# Designing a minibinder against a bacterial cupin type-2 domain-containing protein

Target sequence: MSSFRARWDDLPEREVLTNNFRTAMTGKETGVNRIRWIHPTVVPTHSHPDCEQTVIVTKGRIIFTVEDDEFTLEPGEIAILPRNVPHGGRSIEGEAEFIEIFAPTRIENLLGFVGSSSMPDPDEGTGA

Starting binder sequence: DAFFEQLSPGNRRKAKRMLRFGVEGLREGQRAKRRIAGLEDEDDEDAGLSREELEVVMEIFFDNLKRRLKLKIDPAKEAAYKERFIEALLAQ

A model of the two together, with the target as the first chain:
């Protein structure tokens, strides 16, 4: 049924960080992103206290960091990041693509795109 | 809206932004899907979300709100808030 499927190339894509492009589709339980990195791309270390994240590389290679470990992910390889596990990554060369899955889904997966680092968040330094 | 008024000013700003992101994002994605499906003459220049789509936004919005802002909301009150938001958004 067409209401249950889409093609990534037909959905809005947004640059969420320099050279880091996201397309998103969500269900009620999980949210899915297709991520494209064009070299050079750097994603600083961060964690998600409220969801689990899965990364599946589909094109090219990326360097992935999890806690103190660093390794290369190639097409067909997968990483699963439980809540609160610090992780980040960087491109190696050319273009890479991977799928991200979040469970439970995040509201950002509804938006298609929001420039997270350029978006003011007035309470980042107030409440904690 | 009375729901937002009970929140601290910081949480209110976060909640309003999260709701806007959800509504605008889903609207953008559904517009793209309709274009791809080649949907004809039912194209209304007001690309509003259906009730079913707004229910998805509300479910995800309140779930994210509770987890990220560490809010406890009585389930019966939550259901009532969701309904009021849906009605208000449909009325626009």
């Amino acid at each position: 049924m067409s209401s249950f499927r889409a093609r990534w190339d037909d959905l809005p894509e947004r640059e969420v960080l320099t050279n880091n492009f996201r397309t998103a589709m969500t269900g009620k339980e999980t949210g899915v992103n297709r991520i494209r990195w064009i070299h050079p791309t750097v994603v600083p270390t961060h964690s998600h206290p409220d969801c689990e994240q899965t990364v599946i590389v589909t094109k090219g290679r990326i360097i992935f960091t999890v806690e103190d470990d660093e390794f290369t992910l190639e097409p067909g390889e997968i990483a699963i990041l439980p809540r609160n596990v610090p992780h980040g990554g960087r491109s190696i060369e050319g273009e890479a693509e991977f799928i991200e899955i979040f469970a439970p889904t995040r509201i950002e997966n509804l938006l298609g795109f929001v420039g997270s680092s350029s978006m003011p968040d007035p309470d980042e330094g107030t409440g904690a | 809206d009375a729901f937002f008024e009970q929140l601290s000013p910081g949480n209110r700003r976060k909640a309003k932004r999260m709701l806007r992101f959800g509504v605008e994002g889903l609207r953008e994605g559904q517009r793209a899907k309709r274009r791809i499906a080649g949907l004809e003459d039912e194209d209304d220049e007001d690309a509003g979300l259906s009730r079913e789509e707004l229910e998805v936004v509300m479910e995800i919005f309140f779930d994210n709100l509770k987890r990220r802002l560490k809010l406890k909301i009585d389930p019966a009150k939550e259901a009532a808030y969701k309904e009021r938001f849906i009605e208000a958004l449909l009325a626009q």

All structures and binding outcomes described here were predicted by computation, and none was measured.

Step 1. The first mutation was R to L at position 68, in the binder's third helix. R68 had formed salt bridges with target D50 and E108, while lying near the like-charged R106. Predicted binding was reduced, and the starting design remained the running best. The variant could not be placed reliably on the target. Leucine cannot pair with acidic groups, so the lost attraction probably outweighed any relief from repulsion.

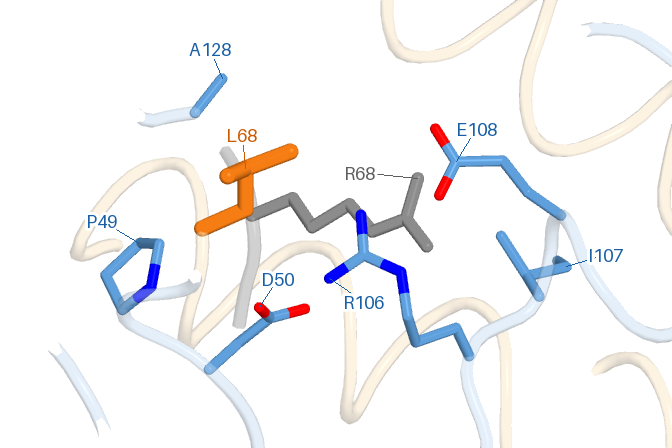
R to L at binder position 68 near target D50, R106 and E108, with the old side chain gray, the new one orange and target residues blue. Throughout, dashed lines are the polar contacts of just the one model drawn; only those that persist from model to model count as bonds in the text.

Step 2. Four mutations came together: E to K at position 28, I to T at 36, F to E at 61 and D to P at 63. Binder E28 had rested on target P12 and paired with R14, I36 had touched D10, F61 had packed against I107, and D63 had grazed P104. Predicted binding was greatly reduced and the set was dropped. No dependable pose emerged. A helix-breaking proline, a charge beside hydrophobic I107 and a lysine facing R14 were all plausible causes.

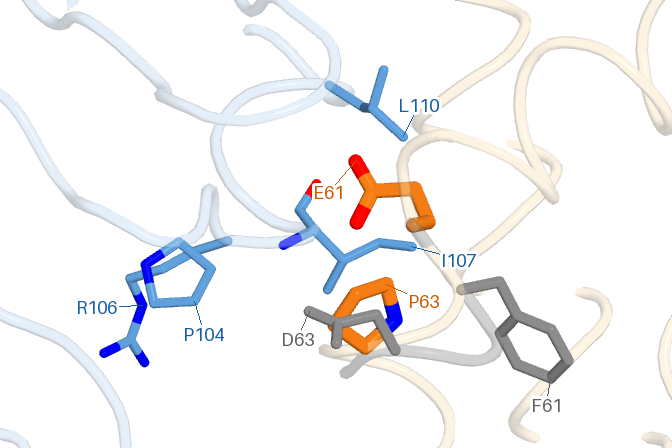
F to E at binder position 61 and D to P at 63, with target P104, R106, I107 and L110.

Step 3. The binder's second helix received E to Q at position 28, removing the charge that paired with target R14 beside P12. Predicted binding was essentially unchanged, so the starting design stood. Q28 lay against target F113 instead, and binder R68 added packing on D50. The salt bridge to R14 appeared dispensable, or at least replaceable.

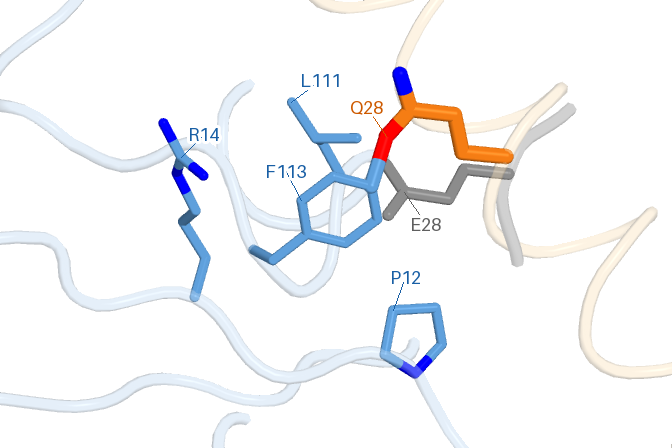
E to Q at binder position 28, with target P12, R14, L111 and F113.

Step 4. In the same helix came G to F at position 25, where glycine had only brushed target L110 and L111. This left predicted binding about the same, and the mutation was not kept. The new ring packed against both leucines. Evidently there was room for it, but added hydrophobic contact did not guarantee a gain.

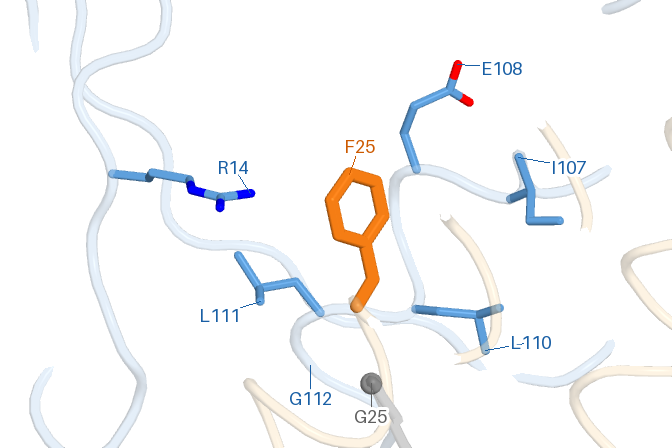
G to F at binder position 25, with target L110, L111 and their neighbors.

Step 5. This step combined R to M at position 20, L to V at 26, E to I at 28 and I to Y at 60. Binder R20 had no lasting target contact. L26 had met target L110 through packing and a backbone hydrogen bond, E28 had engaged P12 and R14, and I60 had rested on T105, I107 and L110. Predicted binding was about unchanged, and the running best stayed. The binder shifted: V26 kept its hold on L110 and reached M119, I28 stayed on P12, and Y60 hydrogen-bonded to the backbone of target G27. New contacts with target M119, P120 and P122 may have offset lost polar links to D50 and T105.

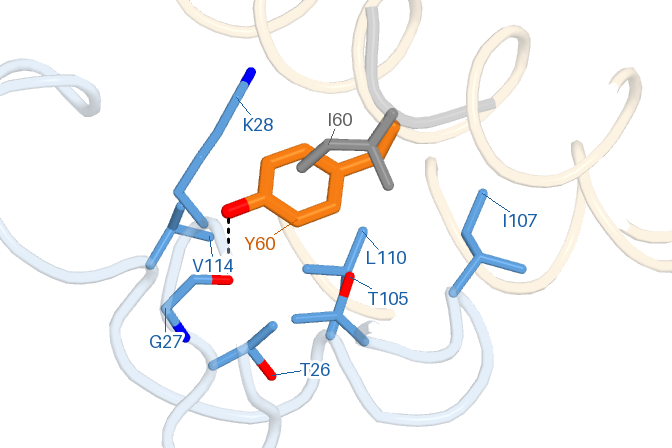
I to Y at binder position 60, with target G27, T105, I107 and L110.

Step 6. Next was F to L at position 85, a site in the binder's fourth helix with no persistent target contact. Predicted binding improved, and this variant became the running best. L85 did not engage the target either, and binder F61 and N64 lost packing on target I107. The contacts did not explain the gain, which may have come from how the binder's own helices fitted together.

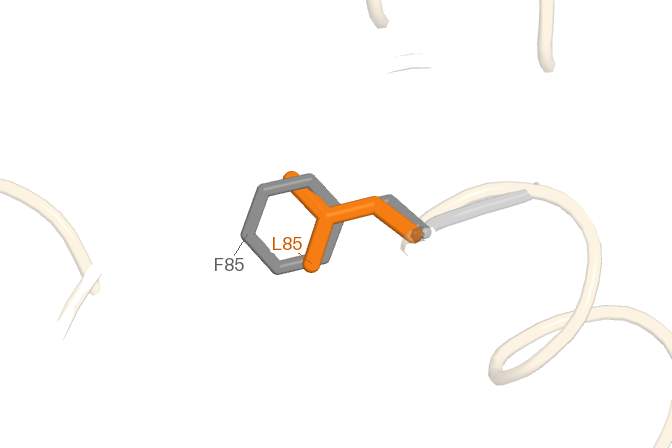
F to L at binder position 85, with no target residue near enough to be drawn.

Step 7. The mutations were E to S at position 28, E to N at 55, F to N at 61 and R to E at 67. Binder E28 had contacted target P12 and R14, E55 had no regular partner, F61 had skimmed I107, and R67 had lain on P104 near the positive R83. The set was discarded, as predicted binding was sharply reduced. No reliable complex was modelled. Glutamate at 67 may have been repelled by target D50, and asparagine at 61 may have suited the hydrophobic patch poorly, but neither was tested alone.

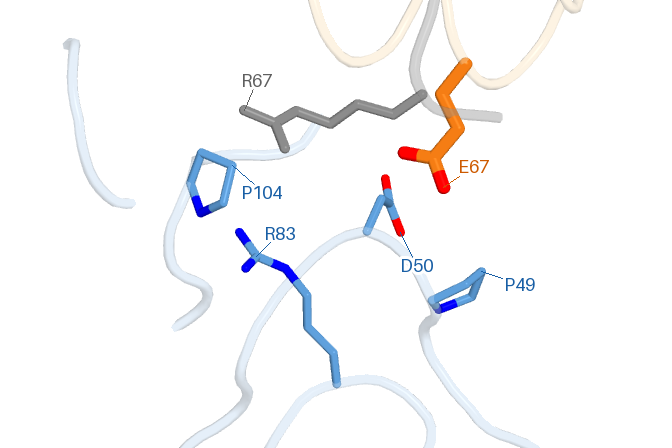
R to E at binder position 67, with target P49, D50, R83 and P104.

Step 8. The mutation I to A at position 36 shortened a second-helix side chain that had touched target M1 and D10. Predicted binding was improved, and A36 joined L85 in the running best. Alanine still met D10, and binder N64 regained its packing on target I107. A small, helix-favoring residue may have sat more comfortably beside the charged D10.

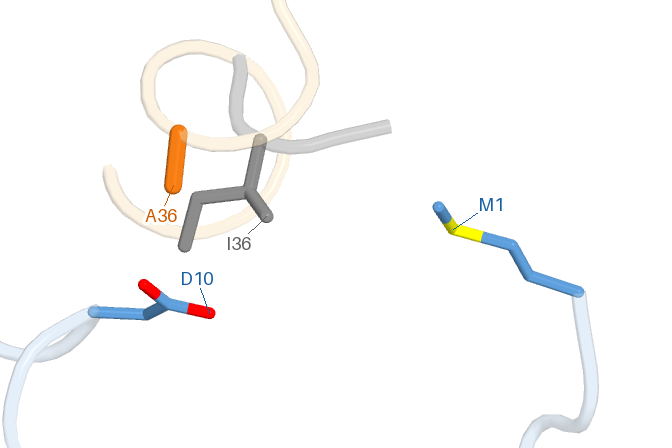
I to A at binder position 36, with target M1 and D10.

Step 9. Tryptophan entered at three sites, through F to W at position 21, Q to W at 30 and V to W at 56, alongside R to M at 67. Binder F21 had packed on target E108, Q30 had brushed L111 and F113, V56 had rested on F113, and R67 had lain against D50 and P104. Predicted binding was reduced, and none was kept. In a shifted pose, W56 met target T26, G27 and K28, W21 and W30 made little or no contact, and M67 touched only D50. Hydrogen bonds to the backbone of target L111 and F113 disappeared, suggesting that the added bulk had displaced the second helix.

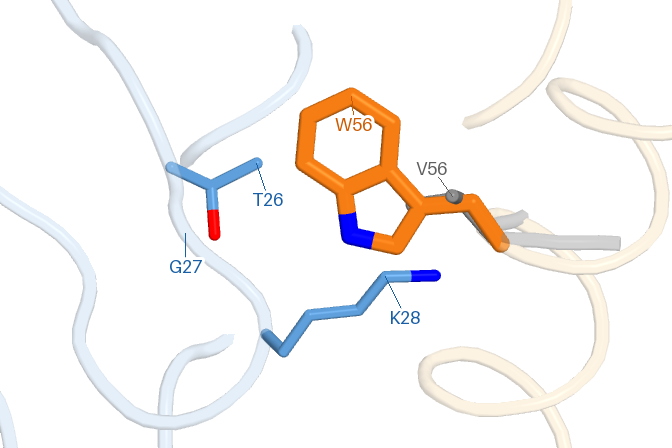
V to W at binder position 56, with target T26, G27 and K28.

Step 10. The next set was A to Y at position 32, K to Q at 33, V to Y at 56 and R to T at 67. Binder A32 had sat on target P12, K33 had touched L11 and bonded to the backbone of F113, V56 had packed on F113, and R67 had met D50 and P104. A large reduction in predicted binding ruled the set out. The variant had no trustworthy pose. Tyrosines may have crowded sites that held small residues, though the causes could not be separated.

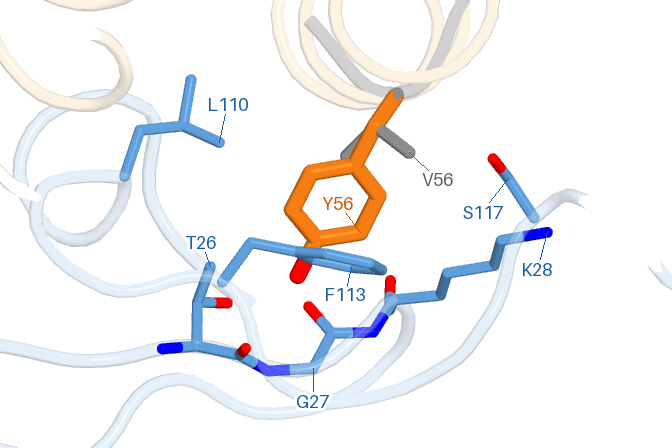
V to Y at binder position 56, with target T26, G27, K28 and F113.

Step 11. This variant carried P to A at position 9, G to F at 22, G to I at 29 and V to Y at 57. Binder P9 had no steady partner, G22 had grazed target I107 and L110, G29 had formed a backbone hydrogen bond with L111, and V57 had packed on L110. Predicted binding was greatly reduced, leaving the running best in place. F22, I29 and Y57 all pressed on target L110, but the binder moved and lost packing on P12 and F113. Too much bulk had probably converged on one leucine.

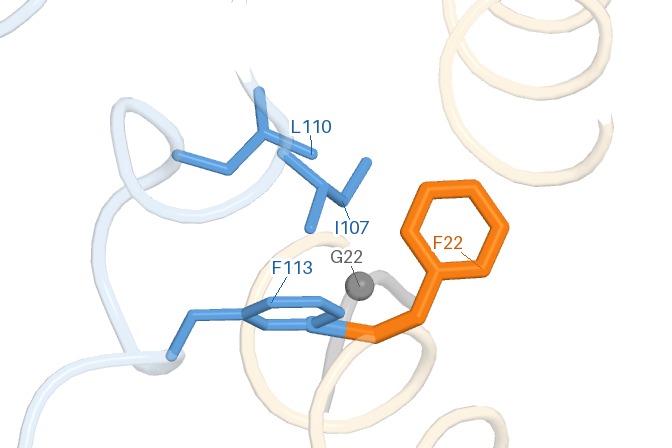
G to F at binder position 22, with target I107, L110 and F113.

Step 12. A hydroxyl was added by F to Y at position 21, where the binder's ring had lain against target E108. Predicted binding was much the same, and phenylalanine was retained. Y21 preserved the packing and hydrogen-bonded to target R22. Such a bond may do little more than replace one with water.

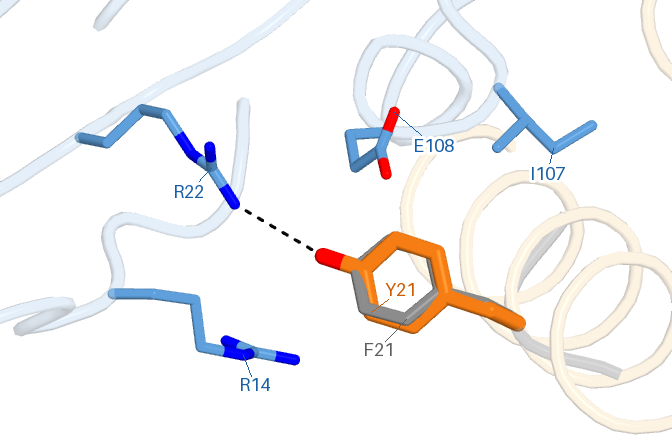
F to Y at binder position 21, with target R14, R22, I107 and E108.

Step 13. The third helix received V to L at position 57, whose valine had packed against target L110. With predicted binding reduced, the mutation was set aside. L57 only skimmed target I107 and L110, and binder E28 left L111, although binder R67 gained polar links to D50 and T105. Valine's compact shape seemed to fit better than a longer chain of similar chemistry.

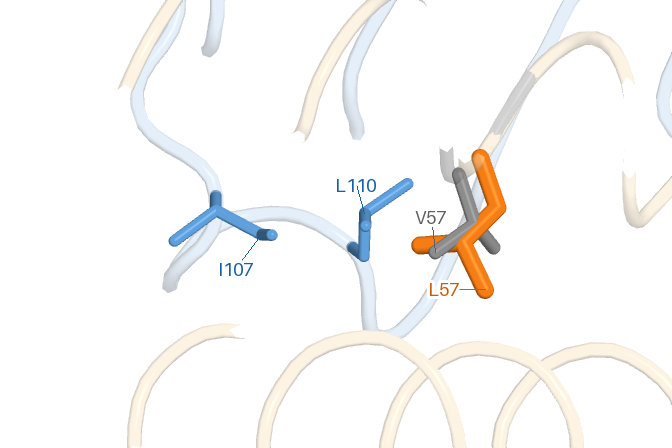
V to L at binder position 57, with target I107 and L110.

Step 14. The changes were F to K at position 21, G to F at 22, G to I at 29 and N to F at 64. Binder F21 had rested on target E108, G22 had brushed I107 and L110, and G29 had bonded to L111. N64 had packed on target R106 and I107 and hydrogen-bonded to the backbone of T105 and I107. Predicted binding was strongly reduced, and the running best was kept. No credible pose was found. Phenylalanine cannot make asparagine's side-chain hydrogen bonds, and the two glycine replacements may again have caused crowding.

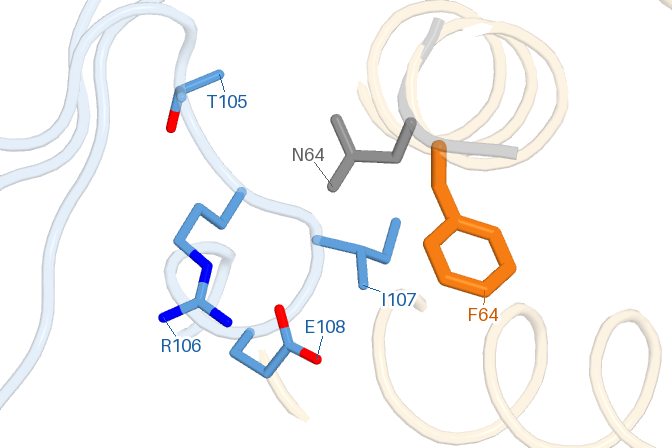
N to F at binder position 64, with target T105, R106, I107 and E108.

Step 15. The single mutation I to Q at position 60 altered a binder residue that had nestled against target T105, I107 and L110. It reduced predicted binding and was not adopted. Q60 hydrogen-bonded to T105 and still touched L110, but binder V57 lost L110, N64 lost its bond to T105, and R68 lost its salt bridge with D50. Gains by binder F61 and R67 did not compensate. The site appeared to prefer a largely hydrophobic side chain.

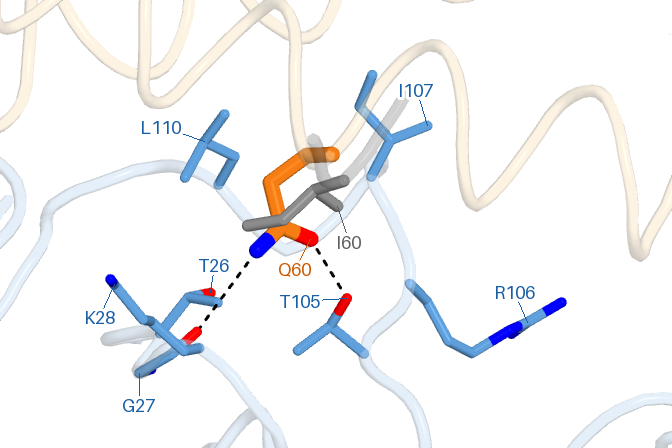
I to Q at binder position 60, with target T105, I107 and L110.

Step 16. Here the mutation was G to Q at position 29, where the binder's backbone had hydrogen-bonded to that of target L111. Predicted binding was reduced, so glycine stayed. Q29 bonded to the backbone of target A24 and N109, while the pose shifted and the second helix lost contacts with F113. As with isoleucine earlier, a side chain here probably interfered with the close approach that glycine allowed.

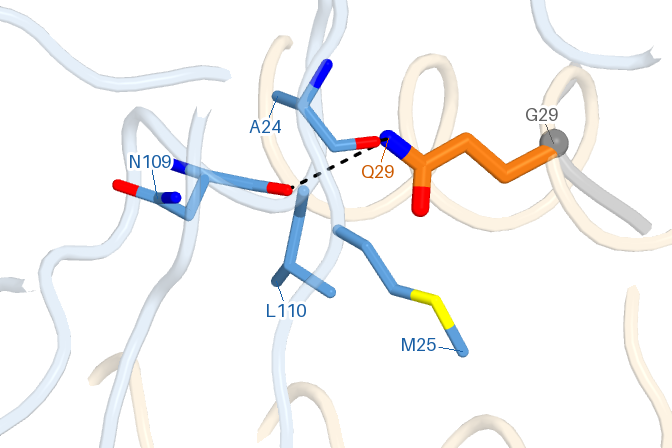
G to Q at binder position 29, with target A24, M25, N109 and L110.

Step 17. This step joined E to D at position 52, F to M at 61, L to I at 71 and A to R at 88. Binder E52 had grazed target S117 and S118, F61 had only brushed I107, and L71 and A88 had no stable target contact. Predicted binding was greatly improved, and all four were carried forward. M61 packed on target I107 and L110, D52 lay near the like-charged E124, and I71 and R88 stayed clear of the target. Binder F21 gained packing on I107, and L49 and E53 on F113, while M18 and I60 left I107 and G29 lost its backbone bond. Flexible methionine may have fitted the hydrophobic patch better, but no mutation could be credited individually.

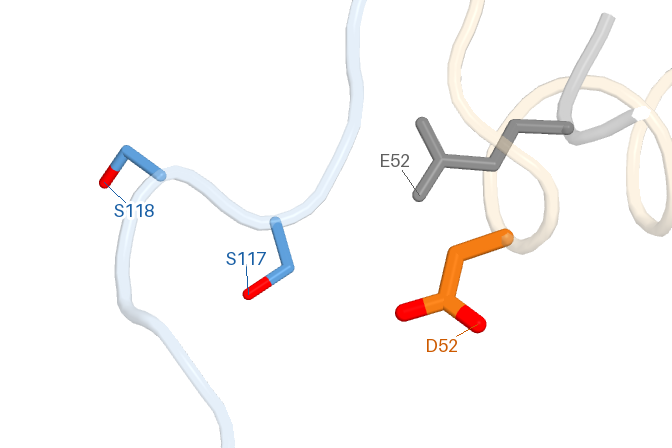
E to D at binder position 52, with target S117 and S118.

The overall best design came from step 17 and differed from the start by A36, D52, M61, I71, L85 and R88. Its modelled interface was confident, and its predicted binding was greatly improved over the start.

Final binder sequence: DAFFEQLSPGNRRKAKRMLRFGVEGLREGQRAKRRAAGLEDEDDEDAGLSRDELEVVMEIMFDNLKRRLKIKIDPAKEAAYKERLIERLLAQ

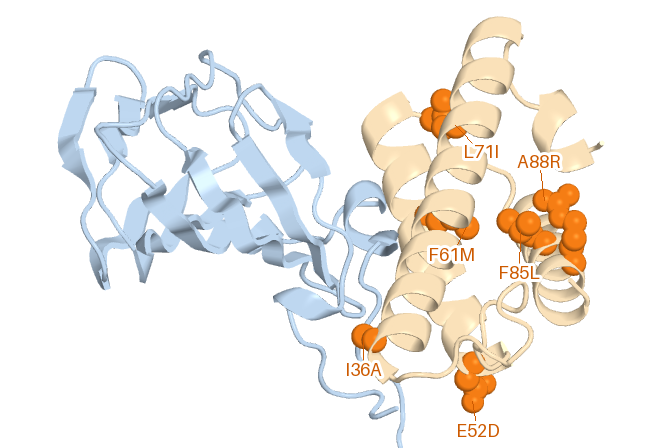
The final complex, with the target pale blue, the binder pale orange and side chains that differ from the start as orange spheres.

The predictions favored a binder that covered target I107, L110 and F113 with closely fitting hydrophobic side chains. In the best design these included V56, V57, I60 and M61 from the third helix, supported by F21, L26 and L49. Beside them, binder N64 hydrogen-bonded to the backbone of target T105 and I107, while R67 and R68 supplied positive charge for D50 and, in the case of R68, E108. Along the second helix, the favored designs kept glycine at 29 and had alanine at 32 and 36, facing target P12 and D10. Positions 21, 25 and 28 tolerated some change.

The predictions disfavored leucine in place of R68 or V57, and glutamine in place of I60 or G29. Sets that put large aromatic residues at 22, 56 or 64, or strongly polar ones at 61, also fared poorly, though those mutations were never isolated. Overall, the predictions favored good fit over added bulk or extra hydrogen bonds, and position 85 showed that a residue away from the interface could matter too.